# Reading a nanobody interface with a UPF0102 protein

The starting design was a 124-residue nanobody (VHH) directed at the UPF0102 protein SAMN05660706_10626 from Eubacteriales.

Starting design: EVQLVESGGGVVQPGGSLRLSCAASGFTGDIDIVYWYRQAAGIERELIASIFGGDDTDYVDSVKGRFTISRDNSENTMYLQMNSLRAEDTGLYYCTAVTFVETNGTVVLGLAYWGQGTLVTVSS

Target sequence: MTLQRRRLGIRGENIAASYLQKKGLRIVERNYRCRLGEIDIIARDGGCLIFVEVRTKSTRTFGLPQESITAAKVRKLRRLAQYYLVQRSMGELNVRFDVVAVNCVEDMQITHIENAF

The two are predicted to dock like this:
């Protein structure tokens, strides 16, 4: 993985965070990490805690962003979310899993899929 | 009409400082993202600094700690403070402003507007 690809991923996450904030969500935490893995963005909308997977396309690839999320990754994200809720004593909140796809090949396009999994 | 005009470039000695300005006019909504790019002769344009939303910033490693991006919403002006300048910082510096625009579908567009650039020369 090159430095350029890492920077593009971070830039995509910052774009996603800015988009989510403009839509009225409060960013609770970014780049949450534990031994089980990582969650890109954790946001809140009232009584709902939203776990967001950010997908960035900066090359001219043909796949759709949501098509690259495997069943294994979905299971991992759900376990991370449960761990997060327990660690923060937030088990009474409603939870939702979203995908934000950021395409920056030429023009910037943002696709937000609520309740993606 | 939307316009971005960069200023503040010039000739400076190594170790010196410059403050670039980018004056925005004609925008009817929020500027959601500001970028600064630079282009040295014979090299592709490089993204060097970004500011998102409020004060969330990002920098390329070569300028981190030396350059600071900021903005003043009351004057609709964006800045790049450049300290400890080096010969390799020589180039044409551009600001970019991005606005989010909703479409009829589920896609949001980030429309980018570019300035014409201001030249920074760090003397050898």

Numbering runs sequentially along each chain, with no antibody scheme. All structures and binding effects were computed with a model, and none was measured.

The binder sat across a target helix and a nearby strand. Its first two binding loops, CDR1 and CDR2, lay mainly along the helix, between target Arg7 and Lys22. CDR3 set Phe100 between helix and strand, and made backbone hydrogen bonds to target Met108 and Ile110.

## Gly110Ser

Gly110, in CDR3, shared a backbone hydrogen bond with target Met108. Carrying Gly110Ser, the binder was predicted to bind far worse than the parent sequence, and the mutation was dropped. The mutant could not be placed reliably on the target. Glycine has no side chain and adopts backbone angles that other residues resist, and either property may have helped the chains pair.

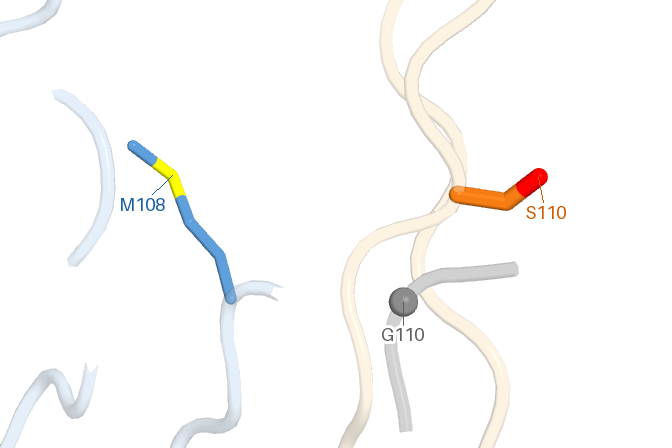
Gly110Ser beside target Met108, with the old residue in gray, the new side chain in orange and the target in blue. Throughout, dashed lines are the polar contacts of just the one model drawn; the text counts only contacts that most of the models share.

## Phe100Asp

The ring of Phe100, in CDR3, lay among target Ile15, Ser18, Tyr19, Lys22 and Ile110. Next to the parent sequence, the Phe100Asp mutant bound far worse in the model and was set aside. No trustworthy arrangement of the complex emerged. Aspartate probably left this largely nonpolar site underfilled, and its charge would be costly to remove from water.

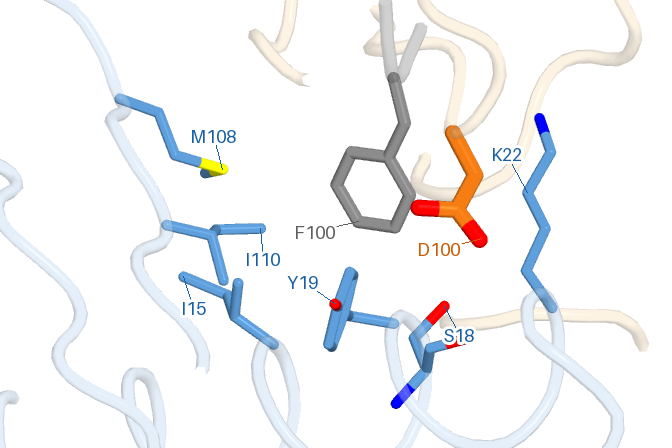
Phe100Asp laid onto the earlier design's pose, with target Ile15, Ser18, Tyr19, Lys22, Met108 and Ile110.

## Asp58Met

Asp58, in CDR2, formed a salt bridge with target Arg7. With Asp58Met, predicted binding came out much weaker than for the parent sequence, so aspartate stayed. The mutant's position on the target was uncertain. Methionine is uncharged, and the likely cost was the loss of an acidic partner for this arginine-rich end of the helix.

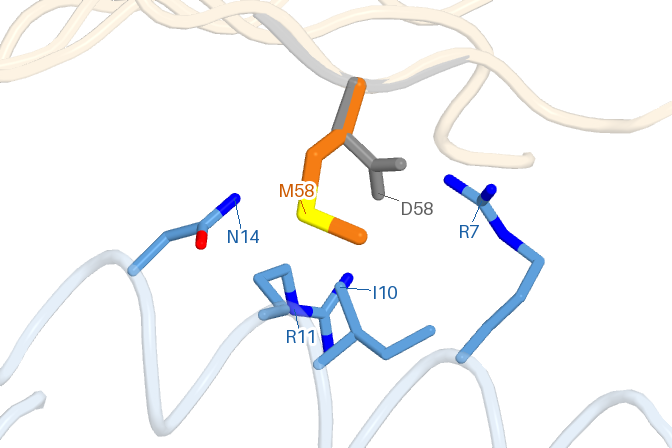
Asp58Met laid onto the earlier design's pose, with target Arg7, Ile10, Arg11 and Asn14.

## Phe52Tyr

Phe52, in CDR2, rested against Arg11, Asn14 and Ile15 of the target helix. I'd call Phe52Tyr a predicted winner for binding, and it entered the parent sequence.

Tyrosine kept the contacts with Asn14 and Ile15 but gave up Arg11. Binder Asp58 switched its salt bridge from target Arg7 to Arg11, and binder Tyr59 lost its backbone hydrogen bond to Arg7. Binder Leu47 and Val60 reached target Leu8. A ring tipped with a hydroxyl may suit this partly polar surface, although the hydroxyl showed no hydrogen bond that would explain the gain.

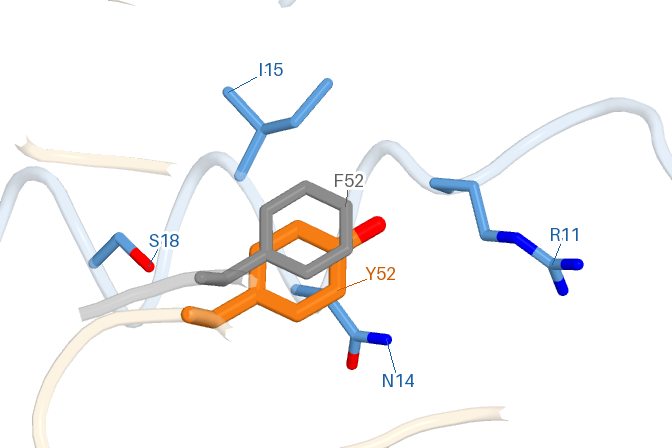
Phe52Tyr with target Arg11, Asn14, Ile15 and Ser18.

## Gly53Ile

Gly53, also in CDR2, made a backbone hydrogen bond to target Ser18. Against the target, the Gly53Ile form was predicted to perform better than the parent sequence, and it was carried forward with Tyr52.

The backbone kept its bond and added one to target Gln21, while the new side chain settled against Ser18, Gln21 and Lys22. Binder Ile33 also reached Ser18. Long polar side chains have nonpolar stems, and isoleucine probably helped by covering surface that glycine had left bare.

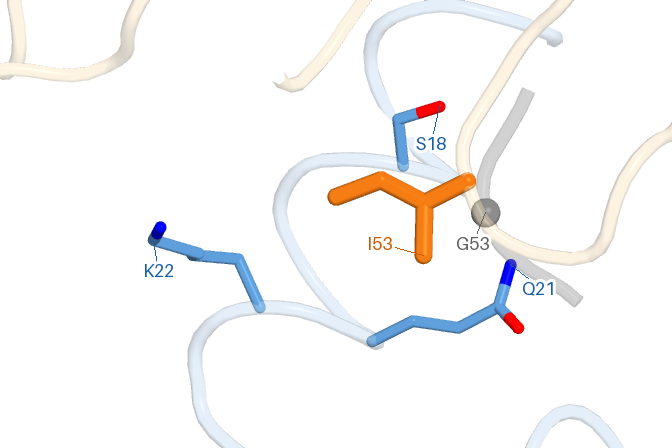
Gly53Ile with target Ser18, Gln21 and Lys22.

## Val108Thr

Binder Val108, in CDR3, touched target Tyr19 and paired its backbone with target Ile110. In the model, the Val108Thr mutant engaged the target far less strongly than the parent sequence did, and it was discarded.

The binder shifted: Thr108 moved to target Gln109, and binder Val107 took over the Tyr19 and Ile110 contacts. Binder Tyr52 gained a hydrogen bond to target Asn14, but binder Val98 and Gly110 both lost target Met108, and binder Asp56 lost its salt bridge. Threonine resembles valine with one methyl replaced by a hydroxyl, so polarity beside Tyr19 was the likely trouble.

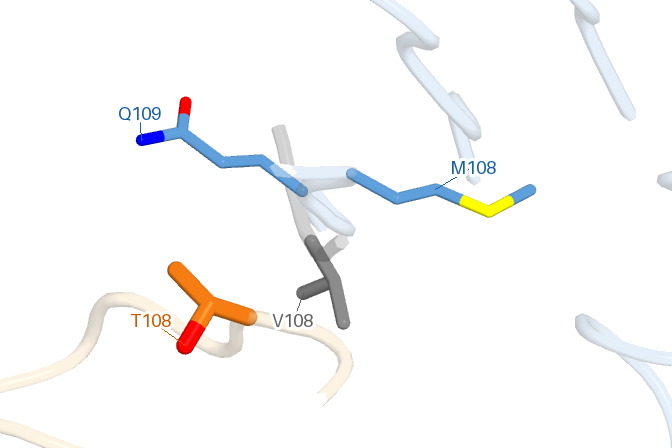
Val108Thr with target Met108 and Gln109, the old binder laid onto the new pose.

## Asp56Val

In the parent sequence, Asp56 of CDR2 formed a salt bridge with Arg30, on a target strand. Carrying Asp56Val, the binder was predicted to bind better, and Val56 joined Tyr52 and Ile53 in the parent sequence.

Valine only grazed target Asn14 and Arg30, while binder Tyr35 gained contact with target Arg11. These contacts do not fully explain the result. An exposed salt bridge often contributes little, because both charges are already well served by water, and that may have applied here.

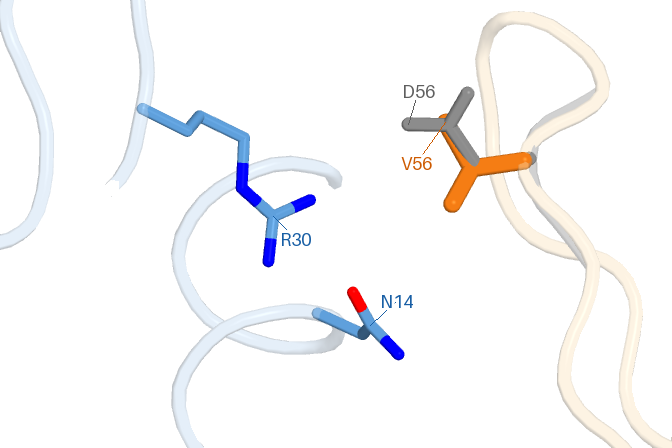
Asp56Val with target Asn14 and Arg30.

## Val108Thr, repeated

In the updated parent sequence, binder Val108 still lay against target Tyr19 and bonded to the backbone of Ile110. Next to this parent, the Val108Thr mutant was again predicted to bind far worse, and valine stayed.

Thr108 once more traded those contacts for target Gln109, leaving Tyr19 to binder Val107. On the helix, target Ile15 gained binder Phe100 but lost Ile33 and Tyr52. A similar slip in two backgrounds supported the inference that this position needs a nonpolar side chain.

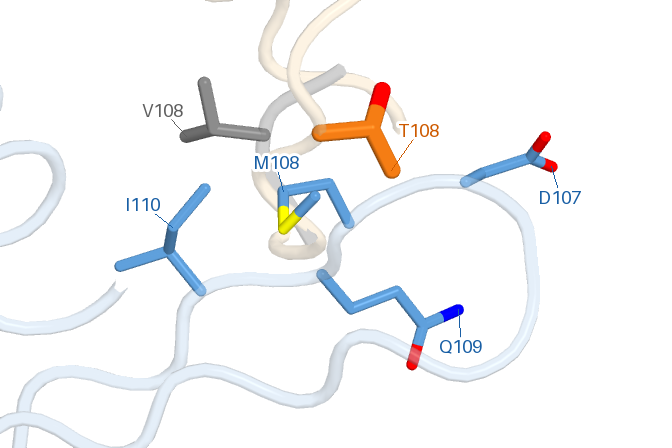
Val108Thr with target Asp107, Met108, Gln109 and Ile110, the old binder laid onto the new pose.

## Thr103Ile

Thr103, in CDR3, had no lasting contact with the target. With Thr103Ile, computed binding came out about equal to that of the parent sequence, which was retained. Isoleucine found no partner either, probably explaining the indifference. Binder Val108 and Leu109 gained contacts with target Ile110 and Gln109, respectively, without evident benefit.

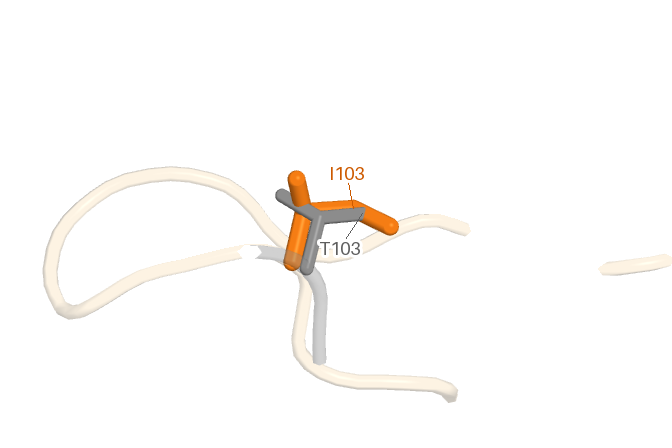
Thr103Ile, with no target residue near enough to draw.

## Gly105Ser

Gly105, further along CDR3, likewise made no consistent contact. I'd call Gly105Ser neutral for predicted binding, and the parent sequence stood. Serine did not engage the target, though binder Leu109 picked up target Gln109. The same substitution had been costly at binder position 110, suggesting that a glycine's importance depends on where it sits.

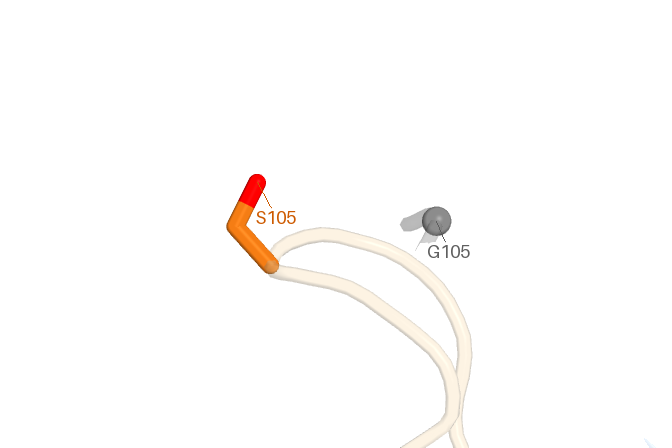
Gly105Ser, the old binder laid onto the new pose, with no target residue near enough to draw.

## Ile53Phe

Ile53, in CDR2, covered target Ser18, Gln21 and Lys22, with backbone hydrogen bonds to the first two. Against the target, the Ile53Phe form performed far worse than the parent sequence in the model and was not kept.

Phenylalanine still touched Ser18 and Gln21, but lost Lys22 and the hydrogen bond to Gln21. Despite some new contacts elsewhere, binder Tyr35 let go of target Arg11, and binder Ile33 of Ser18. A broad, rigid ring probably fitted the helix less well than a compact branched chain.

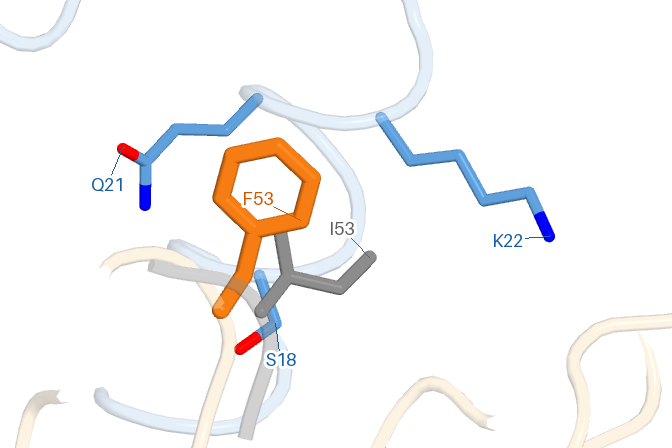
Ile53Phe with target Ser18, Gln21 and Lys22.

## Tyr52Trp

Tyr52, in CDR2, leaned on target Asn14 and Ile15. The Tyr52Trp mutant was predicted to engage the target far less strongly than the parent sequence did, so tyrosine remained. There was no dependable bound structure to inspect. Since phenylalanine and tyrosine had both been accommodated, tryptophan's double ring may have been too large.

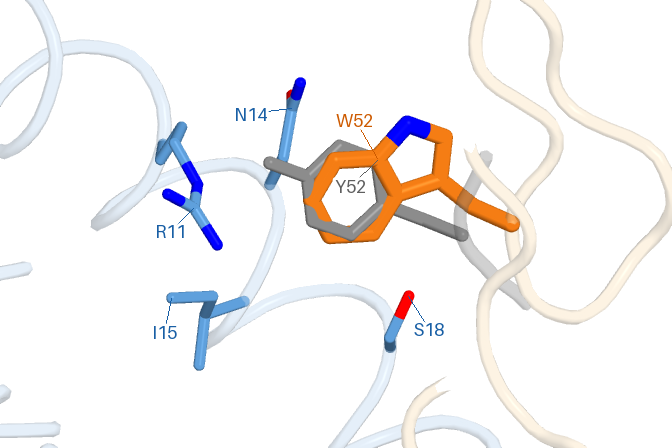
Tyr52Trp with target Arg11, Asn14, Ile15 and Ser18.

## Asp32Tyr

Asp32, in CDR1, lay against target Lys22 and formed a salt bridge with it. Carrying Asp32Tyr, the binder was predicted to bind far worse than the parent sequence, and the mutation was dropped. The model could not settle on a placement. Tyrosine removed a complementary charge and added bulk, and either could have been responsible.

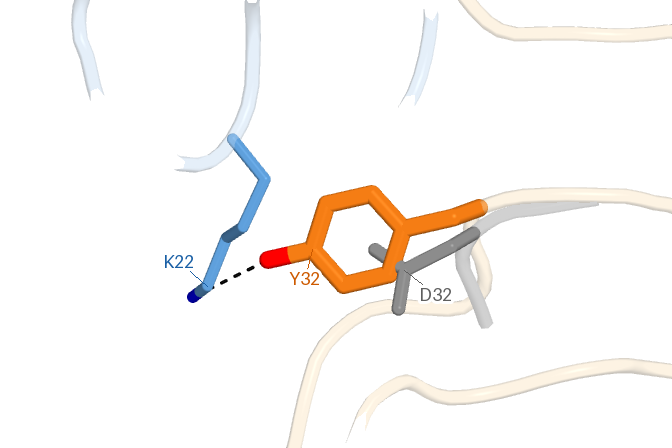
Asp32Tyr with target Lys22.

## Gly110Arg

Binder Gly110 still tied CDR3 to the backbone of target Met108. Next to the parent sequence, the Gly110Arg mutant showed far poorer computed binding and was set aside.

Arginine made no stable contact, and the backbone bond was gone. Binder Ile33 also lost target Ile15 and Ser18, and binder Tyr35 lost its hydrogen bond to target Arg11. Small serine had fared badly too, so the cause was probably the loss of glycine itself.

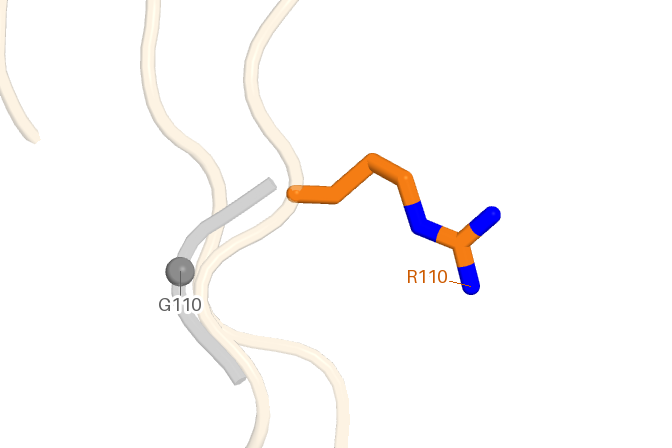
Gly110Arg, the old binder laid onto the new pose, with no target residue near enough to draw.

## Phe100Trp

Phe100, in CDR3, now sat among target Ser18, Tyr19, Lys22 and Ile110. With Phe100Trp, predicted binding came out much weaker than for the parent sequence, and phenylalanine was kept.

Tryptophan reached target Ile15 and Met108 but left Ser18. Binder Ile33 moved from Ile15 and Ser18 to Met108, and binder Ile53 lost its backbone bond to Ser18. The larger ring seemed to make its contacts at its neighbours' expense. Together with the aspartate result, this suggested a site selective for both size and nonpolar character.

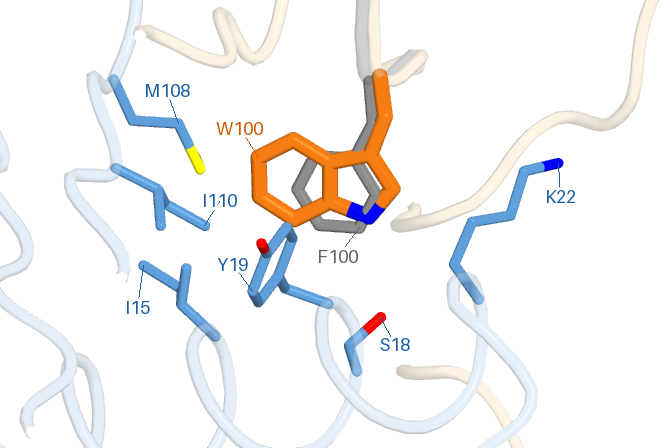
Phe100Trp with target Ile15, Ser18, Tyr19, Lys22, Met108 and Ile110.

## What this target asks of a binder

The best design carried Phe52Tyr, Gly53Ile and Asp56Val, all in CDR2. It was predicted to bind far better than the starting design, with a confidently modelled interface.

Final design: EVQLVESGGGVVQPGGSLRLSCAASGFTGDIDIVYWYRQAAGIERELIASIYIGDVTDYVDSVKGRFTISRDNSENTMYLQMNSLRAEDTGLYYCTAVTFVETNGTVVLGLAYWGQGTLVTVSS

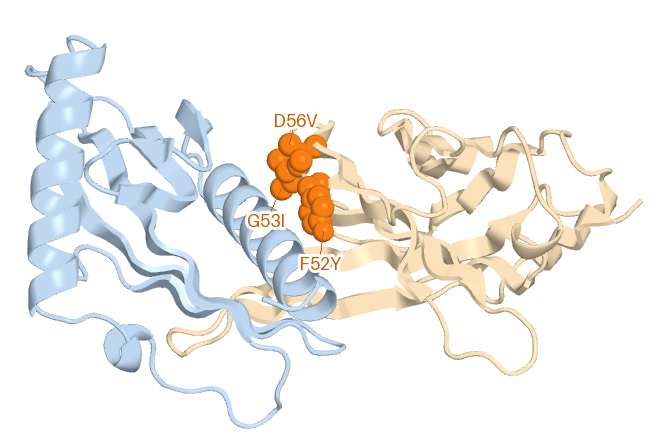
The whole final complex, with the target in pale blue, the binder in pale orange and the side chains that differ from the start as orange spheres.

Along the target helix, the predictions favor acidic partners at both ends: binder Asp58 for Arg7, and binder Asp32, accompanied by Asp30, for Lys22. Between them, they favor tyrosine at binder position 52 against Asn14 and Ile15, and isoleucine at 53 against Ser18, Gln21 and Lys22. At 56 they prefer valine to aspartate, despite the lost salt bridge. Binder Tyr35, Tyr37 and Leu47 surrounded target Arg11 in the final model, but were never varied.

Toward the strand, they favor phenylalanine at binder position 100, nonpolar valine at 108 and glycine at 110, the last two pairing with the target's backbone. Positions 103 and 105 tolerated the mutations tried but offered no gain. The predictions argue against removing the acids at 32 and 58, adding polarity at 100 or 108, placing a side chain at 110, or putting bulkier rings at 52, 53 and 100.